The target is the CatB-related O-acetyltransferase from Vibrio breoganii.

Target sequence: MKSIGSFCSIAPHVIIAAGNHPTNFKSTSSILYNKKRGFISNNVDIPHQIAKVTIGNDVWIASNVIILPGVKISDGAIIAAGSVVNRDVPPYSIVAGVPAKVKKYRFDQNTIESLLQEKWWEWSDKKIKENIKFMYNHENFFKNDDK

Starting minibinder: MRFIRLDLRVYEDDGTAELEVYDLDDDKVIERIKRKDEEEGRELLLQKLEEYSDEMININARKR

Computed backbone of the complex, before any changes:
């Protein structure tokens, strides 16, 4: 994995694959690229093996998700439980399944664009606290004891 | 399962980084680890994310 941003929520048993085996050699065995296997004198760099996963900000990854090498998970995305993610995940999308597909977006396009421009995850703690009410979407997220 | 916060603080004044591992259930710091720069701090964040992969993890990784 190359990077992960702020305000992410990662549920248990998420697997982020470190790399793939090459599929275009006569063998997929690491005997062809890892000298510790005892068949070659020097390691061989395999570009596909080092493809890294990038996870943005405000991402929720539910339980038992598998993320394949080279996937970019964009800001605000949600990955449903048990999904296998083999493609990039768009901003503010909800994806599910094996393989994962976009099921919906969290907001309309104008709202998504505004959130991506605002980048509230870069705000100071003070600014977030002062603007906490703007983080809600007209639904009542306050505790019942607010009444 | 525990609820863990991994909080990477990158200090702009000297470029150093600190990772705090926090137990959200017990409201306690488990550990704080300093690193010389942001690159080493982010490597540590990824190591801790894997170390706590059986837990519920909240991540903050922000400059200060």
């Amino acid at each position: 994995m190359k990077s992960i941003g702020s305000f992410c929520s990662i549920a248990p048993h998420v697997i982020i694959a470190a790399g793939n085996h090459p599929t275009n050699f006569k063998s997929t065995s690491s005997i062809l690229y890892n000298k510790k296997r005892g068949f070659i004198s020097n390691n061989v760099d395999i570009p596909h093996q080092i493809a890294k996963v990038t996870i943005g900000n405000d991402v929720w990854i539910a339980s038992n998700v598998i993320i394949l090498p080279g996937v970019k998970i964009s800001d605000g995305a949600i990955i449903a439980a048990g999904s296998v993610v083999n493609r990039d995940v768009p901003p503010y999308s909800i994806v599910a399944g094996v393989p994962a597909k976009v099921k919906k977006y969290r907001f309309d396009q104008n709202t998504i664009e505004s959130l991506l421009q605002e980048k509230w995850w870069e705000w100071s703690d003070k600014k977030i606290k002062e603007n906490i009410k703007f983080m809600y979407n007209h639904e009542n997220f306050f505790k019942n004891d607010d009444k | 399962m525990r609820f863990i916060r991994l909080d990477l603080r990158v200090y702009e004044d000297d470029g150093t980084a600190e990772l705090e591992v926090y137990d959200l259930d017990d409201d306690k710091v488990i550990e704080r680890i300093k690193r010389k720069d942001e690159e080493e701090g982010r490597e540590l964040l990824l190591q801790k994310l894997e170390e706590y992969s059986d837990e519920m993890i909240n991540i903050n990784a922000r400059k200060r």

All structures and binding outcomes here are computed, and none has been tested by experiment.

## Round 1

Given Glu55Ser/Arg62Pro, predicted binding drops relative to the starting design, our reference. Binder position 55 only grazes the target either way. Arg62, on the binder's fourth strand, lies against target Ser6 and Phe7 and forms a salt bridge with Asp125. Proline keeps none of this, which probably explains the loss.

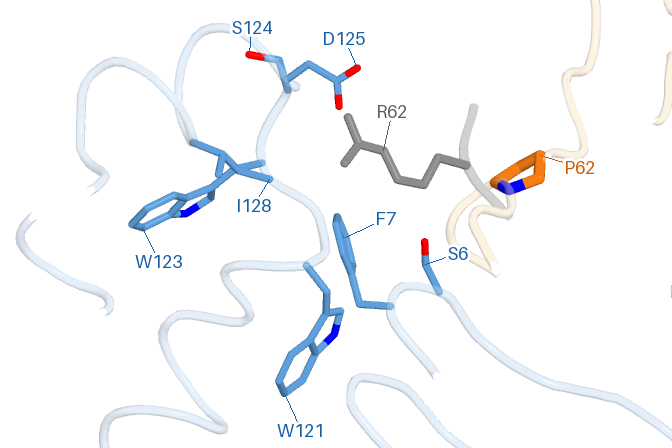
Arg62Pro near target Ser6, Phe7 and Asp125, with the old side chain gray, the new one orange and target residues blue. These views use one predicted model apiece and draw its polar contacts as dashes; the discussion ignores those that don't recur across predictions.

## Round 2

Ile57Asn/Ile59Thr is expected to weaken binding sharply, and no reliable pose emerges. In the reference, these strand residues pair backbone to backbone with the target, Ile57 with its Ile10 and Ile59 with its Phe7 and Cys8. Ile59 also rests on target Ile4. Polar side chains may suit this greasy patch poorly.

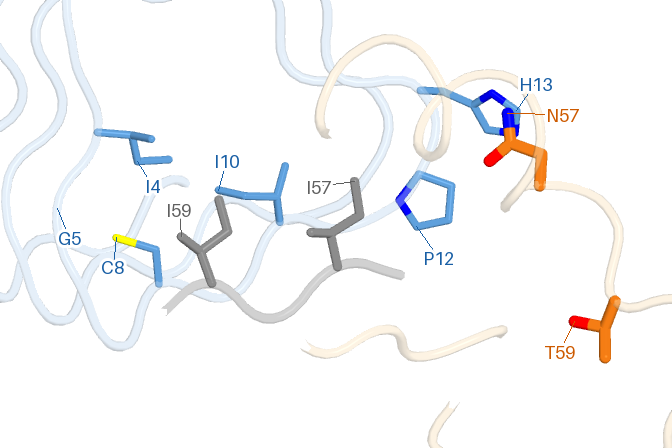
Ile57Asn/Ile59Thr overlaid on the reference pose, near target Ile4, Cys8 and Ile10.

## Round 3

Variant Leu45Ile/Ile59Gln/Arg62Glu comes out far lower in predicted affinity, with no dependable pose. It alters two binder residues that cover target Ile4, helical Leu45 and Ile59, and reverses the charge facing target Asp125. Any of these could contribute.

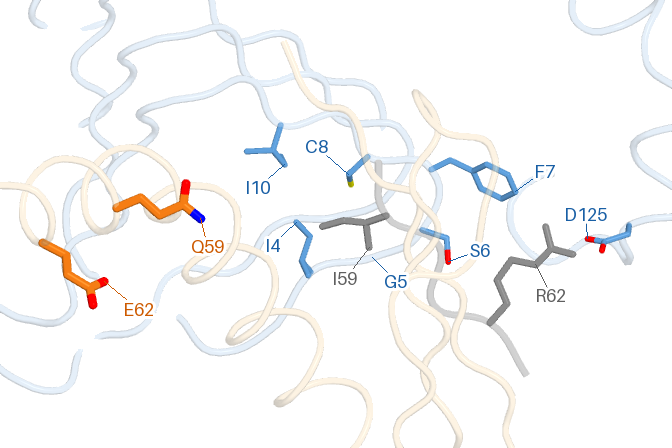
Ile59Gln and Arg62Glu overlaid on the reference pose, near target Ile4, Phe7 and Asp125.

## Round 4

With Leu46Arg/Ile59Asp/Arg62Tyr, predicted binding falls steeply and the binder cannot be placed confidently. Charges replace the hydrophobic side chains that meet target Met1 and Ile4, where burial would be costly, and tyrosine cannot supply the salt bridge.

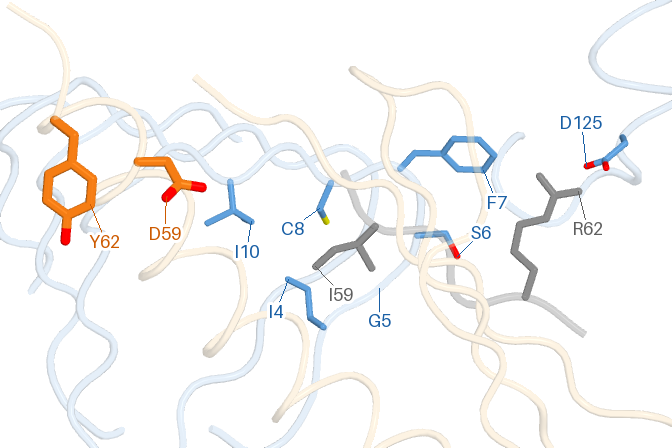
Ile59Asp and Arg62Tyr overlaid on the reference pose, near target Ile4, Phe7 and Asp125.

## Round 5

Ser53Asp/Ile57Phe/Ala61Gln is expected to weaken binding greatly, leaving no trustworthy pose. The original residues hydrogen-bond through their backbones to target His13, Ile10 and Ser6, respectively. The larger side chains might disturb that alignment, but the contacts don't identify a cause.

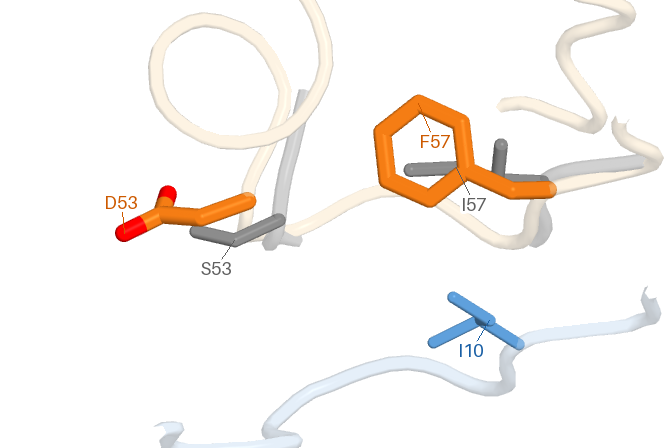
Ser53Asp and Ile57Phe, shown with target Ile10.

## Round 6

Variant Glu55Ala/Ala61Gly/Arg62Gln is predicted to lower affinity. Binder position 55 stays marginal. Gly61 loses the backbone hydrogen bond to target Ser6, and although Gln62 makes one, it gives up the Phe7 packing and Asp125 salt bridge. Glycine may also loosen the strand.

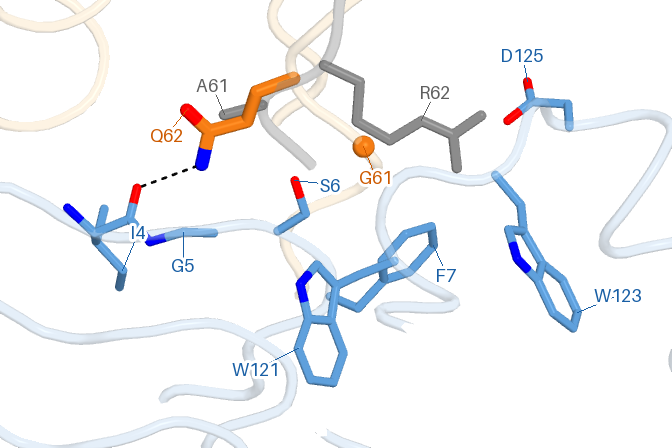
Ala61Gly and Arg62Gln near target Ser6, Phe7 and Asp125.

## Round 7

Modelled binding drops heavily with Leu46Phe/Ile59Asp, and the pose is uncertain. Phenylalanine preserves the hydrophobic character facing target Met1, so I suspect the aspartate, which again puts a charge where the binder covered target Ile4. The two aren't separated, though.

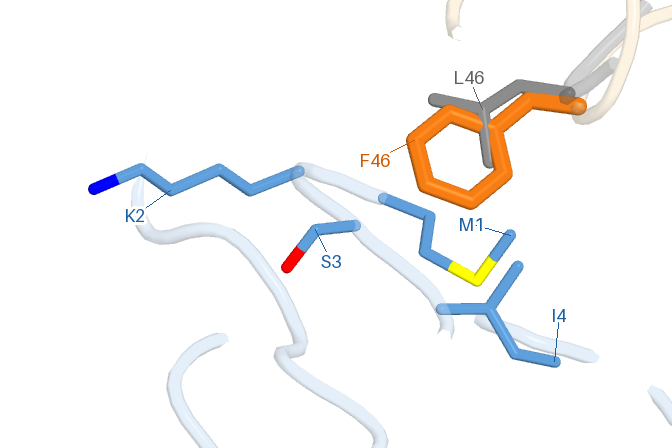
Leu46Phe overlaid on the reference pose, near target Met1, Ser3 and Ile4.

## Round 8

Met56Trp/Ala61Ile is expected to improve binding, and it becomes the reference. Methionine packed against target Ala11; tryptophan covers both Ala11 and Pro12 and hydrogen-bonds to Ser9. Ile61 keeps the backbone bond to target Ser6 and adds packing on Gly5 and Ser6. Binder Arg62 trades its Ser6 packing for a bond to the target's Trp121 backbone. Both new residues favor strand geometry and cover more surface, so either could be responsible.

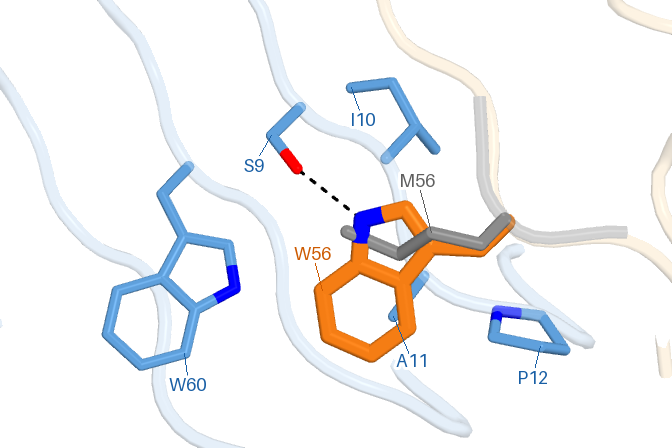
Met56Trp beside target Ser9, Ala11 and Pro12.

## Round 9

Variant Asn58Lys/Ile59Phe/Asn60Trp has much lower predicted affinity and no convincing pose. Binder Asn58 had hydrogen-bonded to target Ser9, Ile59 had fitted against Ile4 and Cys8, and Asn60 had only brushed Ser6 and Phe7. Three bulkier residues in a row may crowd the paired strands.

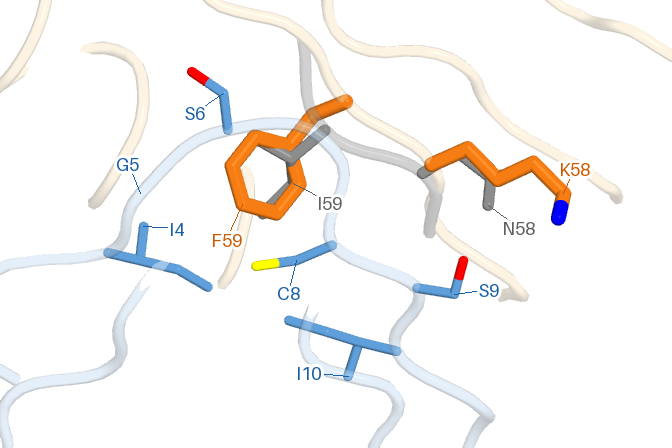
Asn58Lys and Ile59Phe near target Ile4, Cys8 and Ser9.

## Round 10

Given Leu49Glu/Ile59Phe/Asn60Met, predicted binding falls a long way. Phe59 keeps the strand pairing and reaches target Ile10, while Met60 settles on Phe7. But Glu49, in the binder's helix, loses target Ile10, and the hydrogen bonds from binder Asp54 to target His13 and binder Trp56 to target Ser9 disappear. Extra local packing may come at the expense of the wider fit.

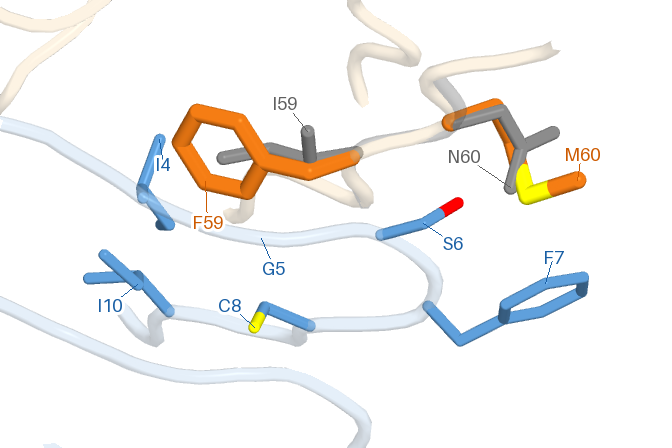
Ile59Phe and Asn60Met near target Ile4, Phe7, Cys8 and Ile10.

## Round 11

Ser53Asn/Ile57Met is expected to leave binding about as it is, so the reference stays. Both positions retain their backbone pairing. Asn53 adds a bond to the target's Val14 backbone, and Met57 packs against target Ile10. Losses elsewhere, including the hydrogen bonds from binder Arg42 and Trp56, may offset these gains.

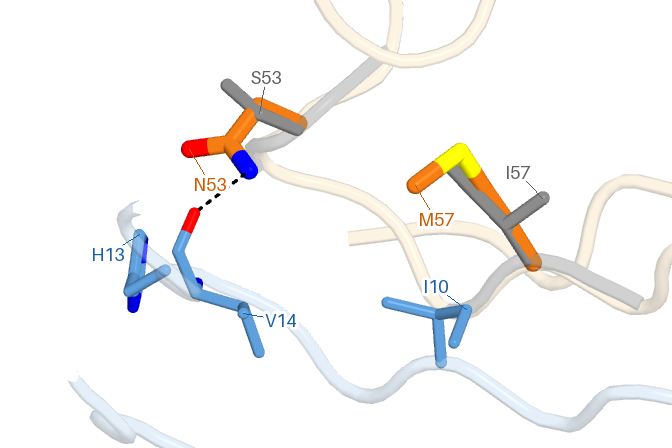
Ser53Asn and Ile57Met near target Ile10, His13 and Val14.

## Round 12

Variant Glu55Ile/Ile59Met/Arg62Asp is predicted to lower affinity severely. Ile55 remains peripheral, and Met59 reproduces the isoleucine's contacts. Asp62, however, abandons target Phe7 and the backbones of Trp121 and Trp123, and sets a negative charge near Asp125. Exchanging attraction for repulsion seems the likeliest cause.

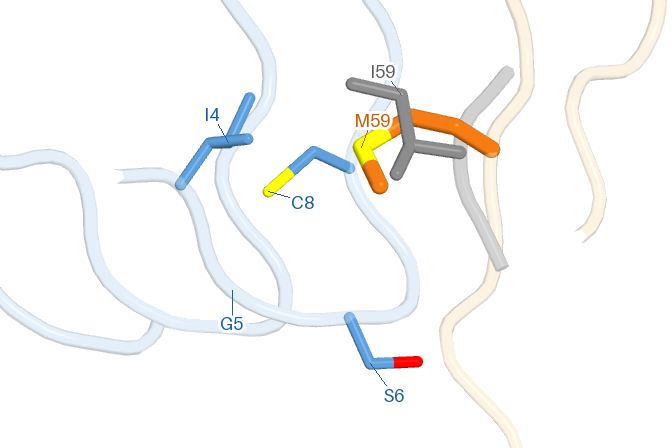
Ile59Met beside target Ile4 and Cys8.

## Round 13

Predicted binding drops markedly with Leu49Ile/Ile61Asn. Ile49 still touches target Met1 but shifts from Ile10 to Ile4. Asn61 swaps packing on target Gly5 and Ser6 for a hydrogen bond to the Ile4 backbone, while binder Arg42, Trp56 and Arg62 each lose a bond. The new polar contact apparently cannot compensate.

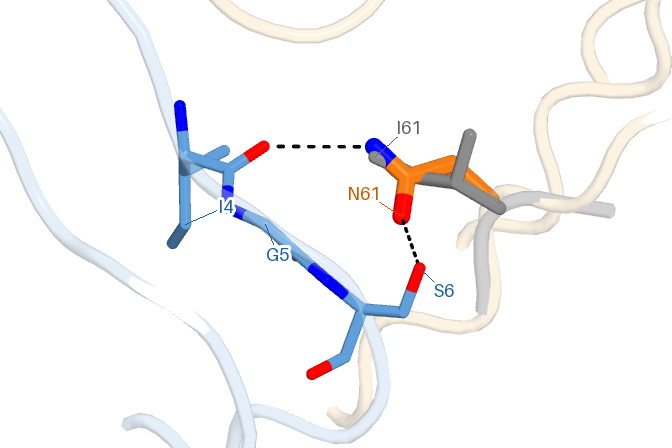
Ile61Asn beside target Ile4, Gly5 and Ser6.

## Round 14

Leu49Met/Ser53Ala/Ile61Leu is expected to weaken binding drastically, with no credible pose. The changes look mild for residues that met target Met1 and Ile10, His13, and Gly5 and Ser6, respectively. Leucine lacks isoleucine's strand-favoring beta branch, but the contacts don't explain so large a fall.

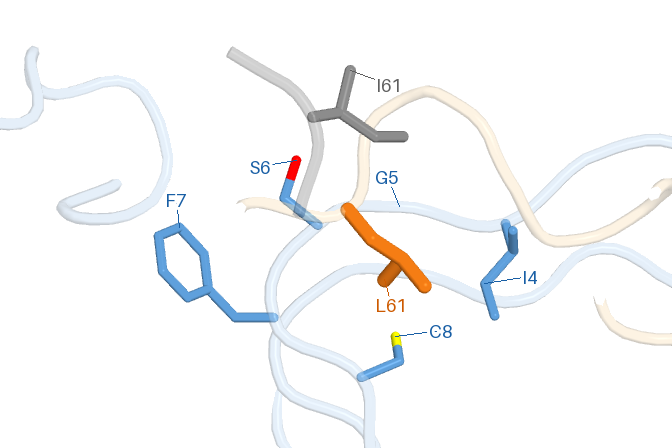
Ile61Leu near target Gly5, Ser6 and Phe7.

## Round 15

Variant Glu55Leu/Ile61His/Arg62Glu comes out lower in predicted affinity. Leu55 gains backbone pairing with target Ile10, but His61 has no stable contact and Glu62 brings a like charge near target Asp125. This end of the binder's strand seems to lose its hold.

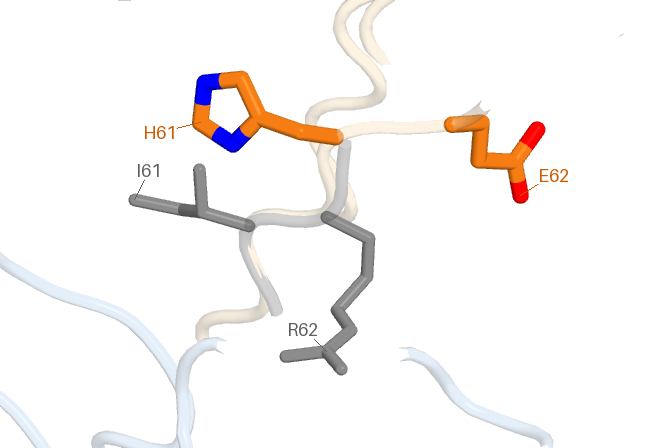
Ile61His and Arg62Glu with the reference binder overlaid on the new pose, where no target residue is close enough to draw.

## Round 16

With Glu55Gly/Ile57Tyr/Ile61Asp, modelled binding falls sharply and no pose is well supported. Glycine adds flexibility before the binder's strand, tyrosine adds bulk opposite target Ile10, and aspartate puts a charge where isoleucine covered target Gly5 and Ser6. Each could unsettle the pairing.

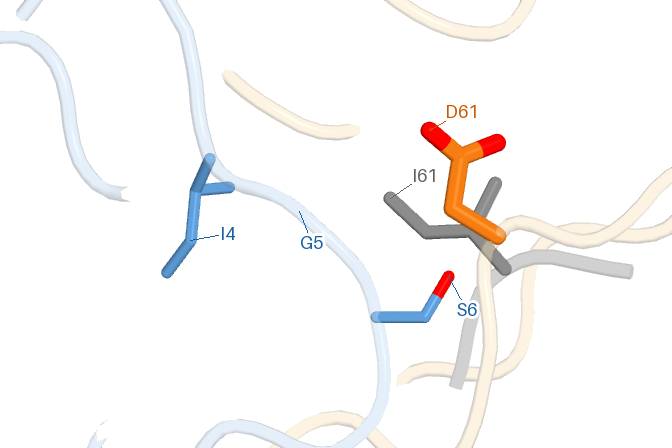
Ile61Asp near target Ile4, Gly5 and Ser6.

## Round 17

Leu49Ser/Ile59His/Arg62Tyr is expected to weaken binding greatly, and the placement is unreliable. Serine and histidine are probably poor substitutes for the aliphatic side chains covering target Met1, Ile4, Cys8 and Ile10. Tyrosine also removes the charge paired with target Asp125.

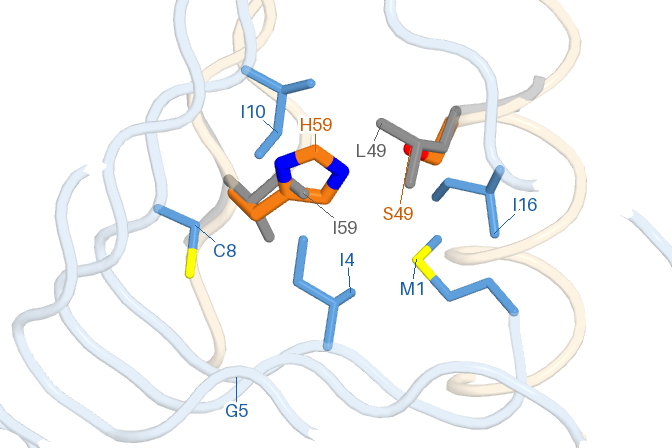
Leu49Ser and Ile59His near target Met1, Ile4, Cys8 and Ile10.

## Round 18

Variant Lys36Val/Ile59Val/Asn60Leu is predicted to enhance affinity and becomes the reference. Binder loop position 36 makes no stable target contact before or after. Val59, still hydrophobic and beta-branched, preserves the strand pairing and the packing on target Ile4 and Cys8. Leu60 rests on target Phe7, which asparagine only skimmed. That is a plausible gain, though it isn't isolated, and binder Arg42 loses its bond to the target's Ile4 backbone.

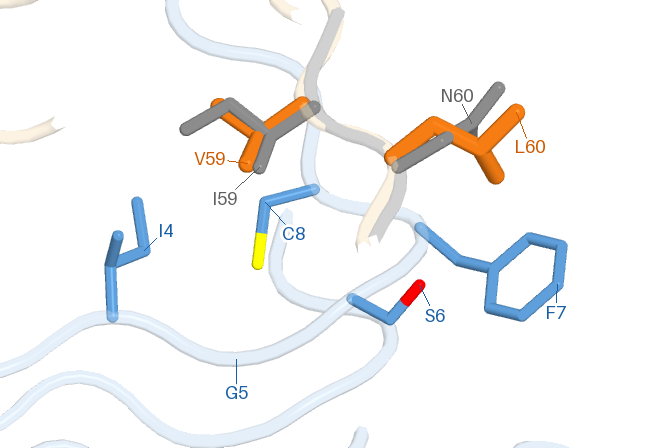
Ile59Val and Asn60Leu near target Ile4, Phe7 and Cys8.

## Round 19

Given Leu49Val/Asn58Asp, predicted binding stays about level, and the changes are not kept. Val49 still meets target Met1, and Asp58 still hydrogen-bonds to target Ser9, so both seem able to do the old jobs. Binder Leu46 gains target Ile4, while Trp56 loses its Ser9 bond.

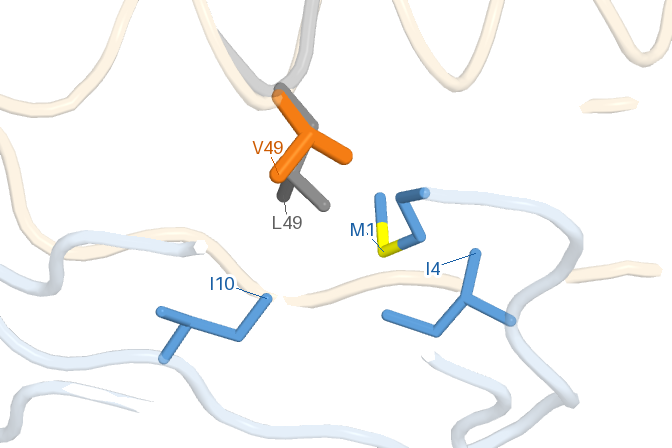
Leu49Val near target Met1, Ile4 and Ile10.

## What this target wants

The best design is that of round 18, which carries Lys36Val/Met56Trp/Ile59Val/Asn60Leu/Ala61Ile. Its interface is modelled with confidence, and it is predicted to bind better than the start.

Final sequence: MRFIRLDLRVYEDDGTAELEVYDLDDDKVIERIKRVDEEEGRELLLQKLEEYSDEWINVLIRKR

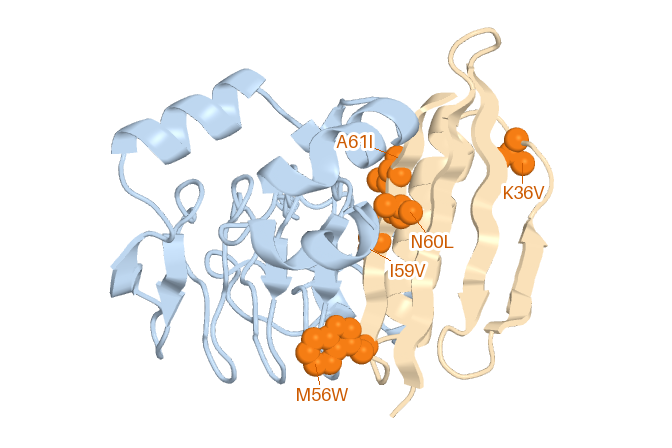
The final complex, with the target pale blue, the binder pale orange and side chains that differ from the start as orange spheres.

The predictions favor a binder whose backbone pairs with the target from Ser6 to His13, through binder positions 53, 57, 59 and 61. Position 59 does best with valine or isoleucine against target Ile4 and Cys8. Arg62 is worth keeping for target Asp125, Phe7 and the Trp121 and Trp123 backbones, since every variant replacing it fared worse.

Around these, the models favor binder Trp56 over target Ala11 and Pro12, Leu60 on Phe7, Ile61 on Gly5 and Ser6, a small hydrogen-bonding residue at 58 for Ser9, and aliphatic residues at 46 and 49 over Met1. They argue against polar, charged or aromatic residues at binder position 59, polar ones at 61, and acids at 62. Because changes always came in groups, these single-position preferences remain inferences.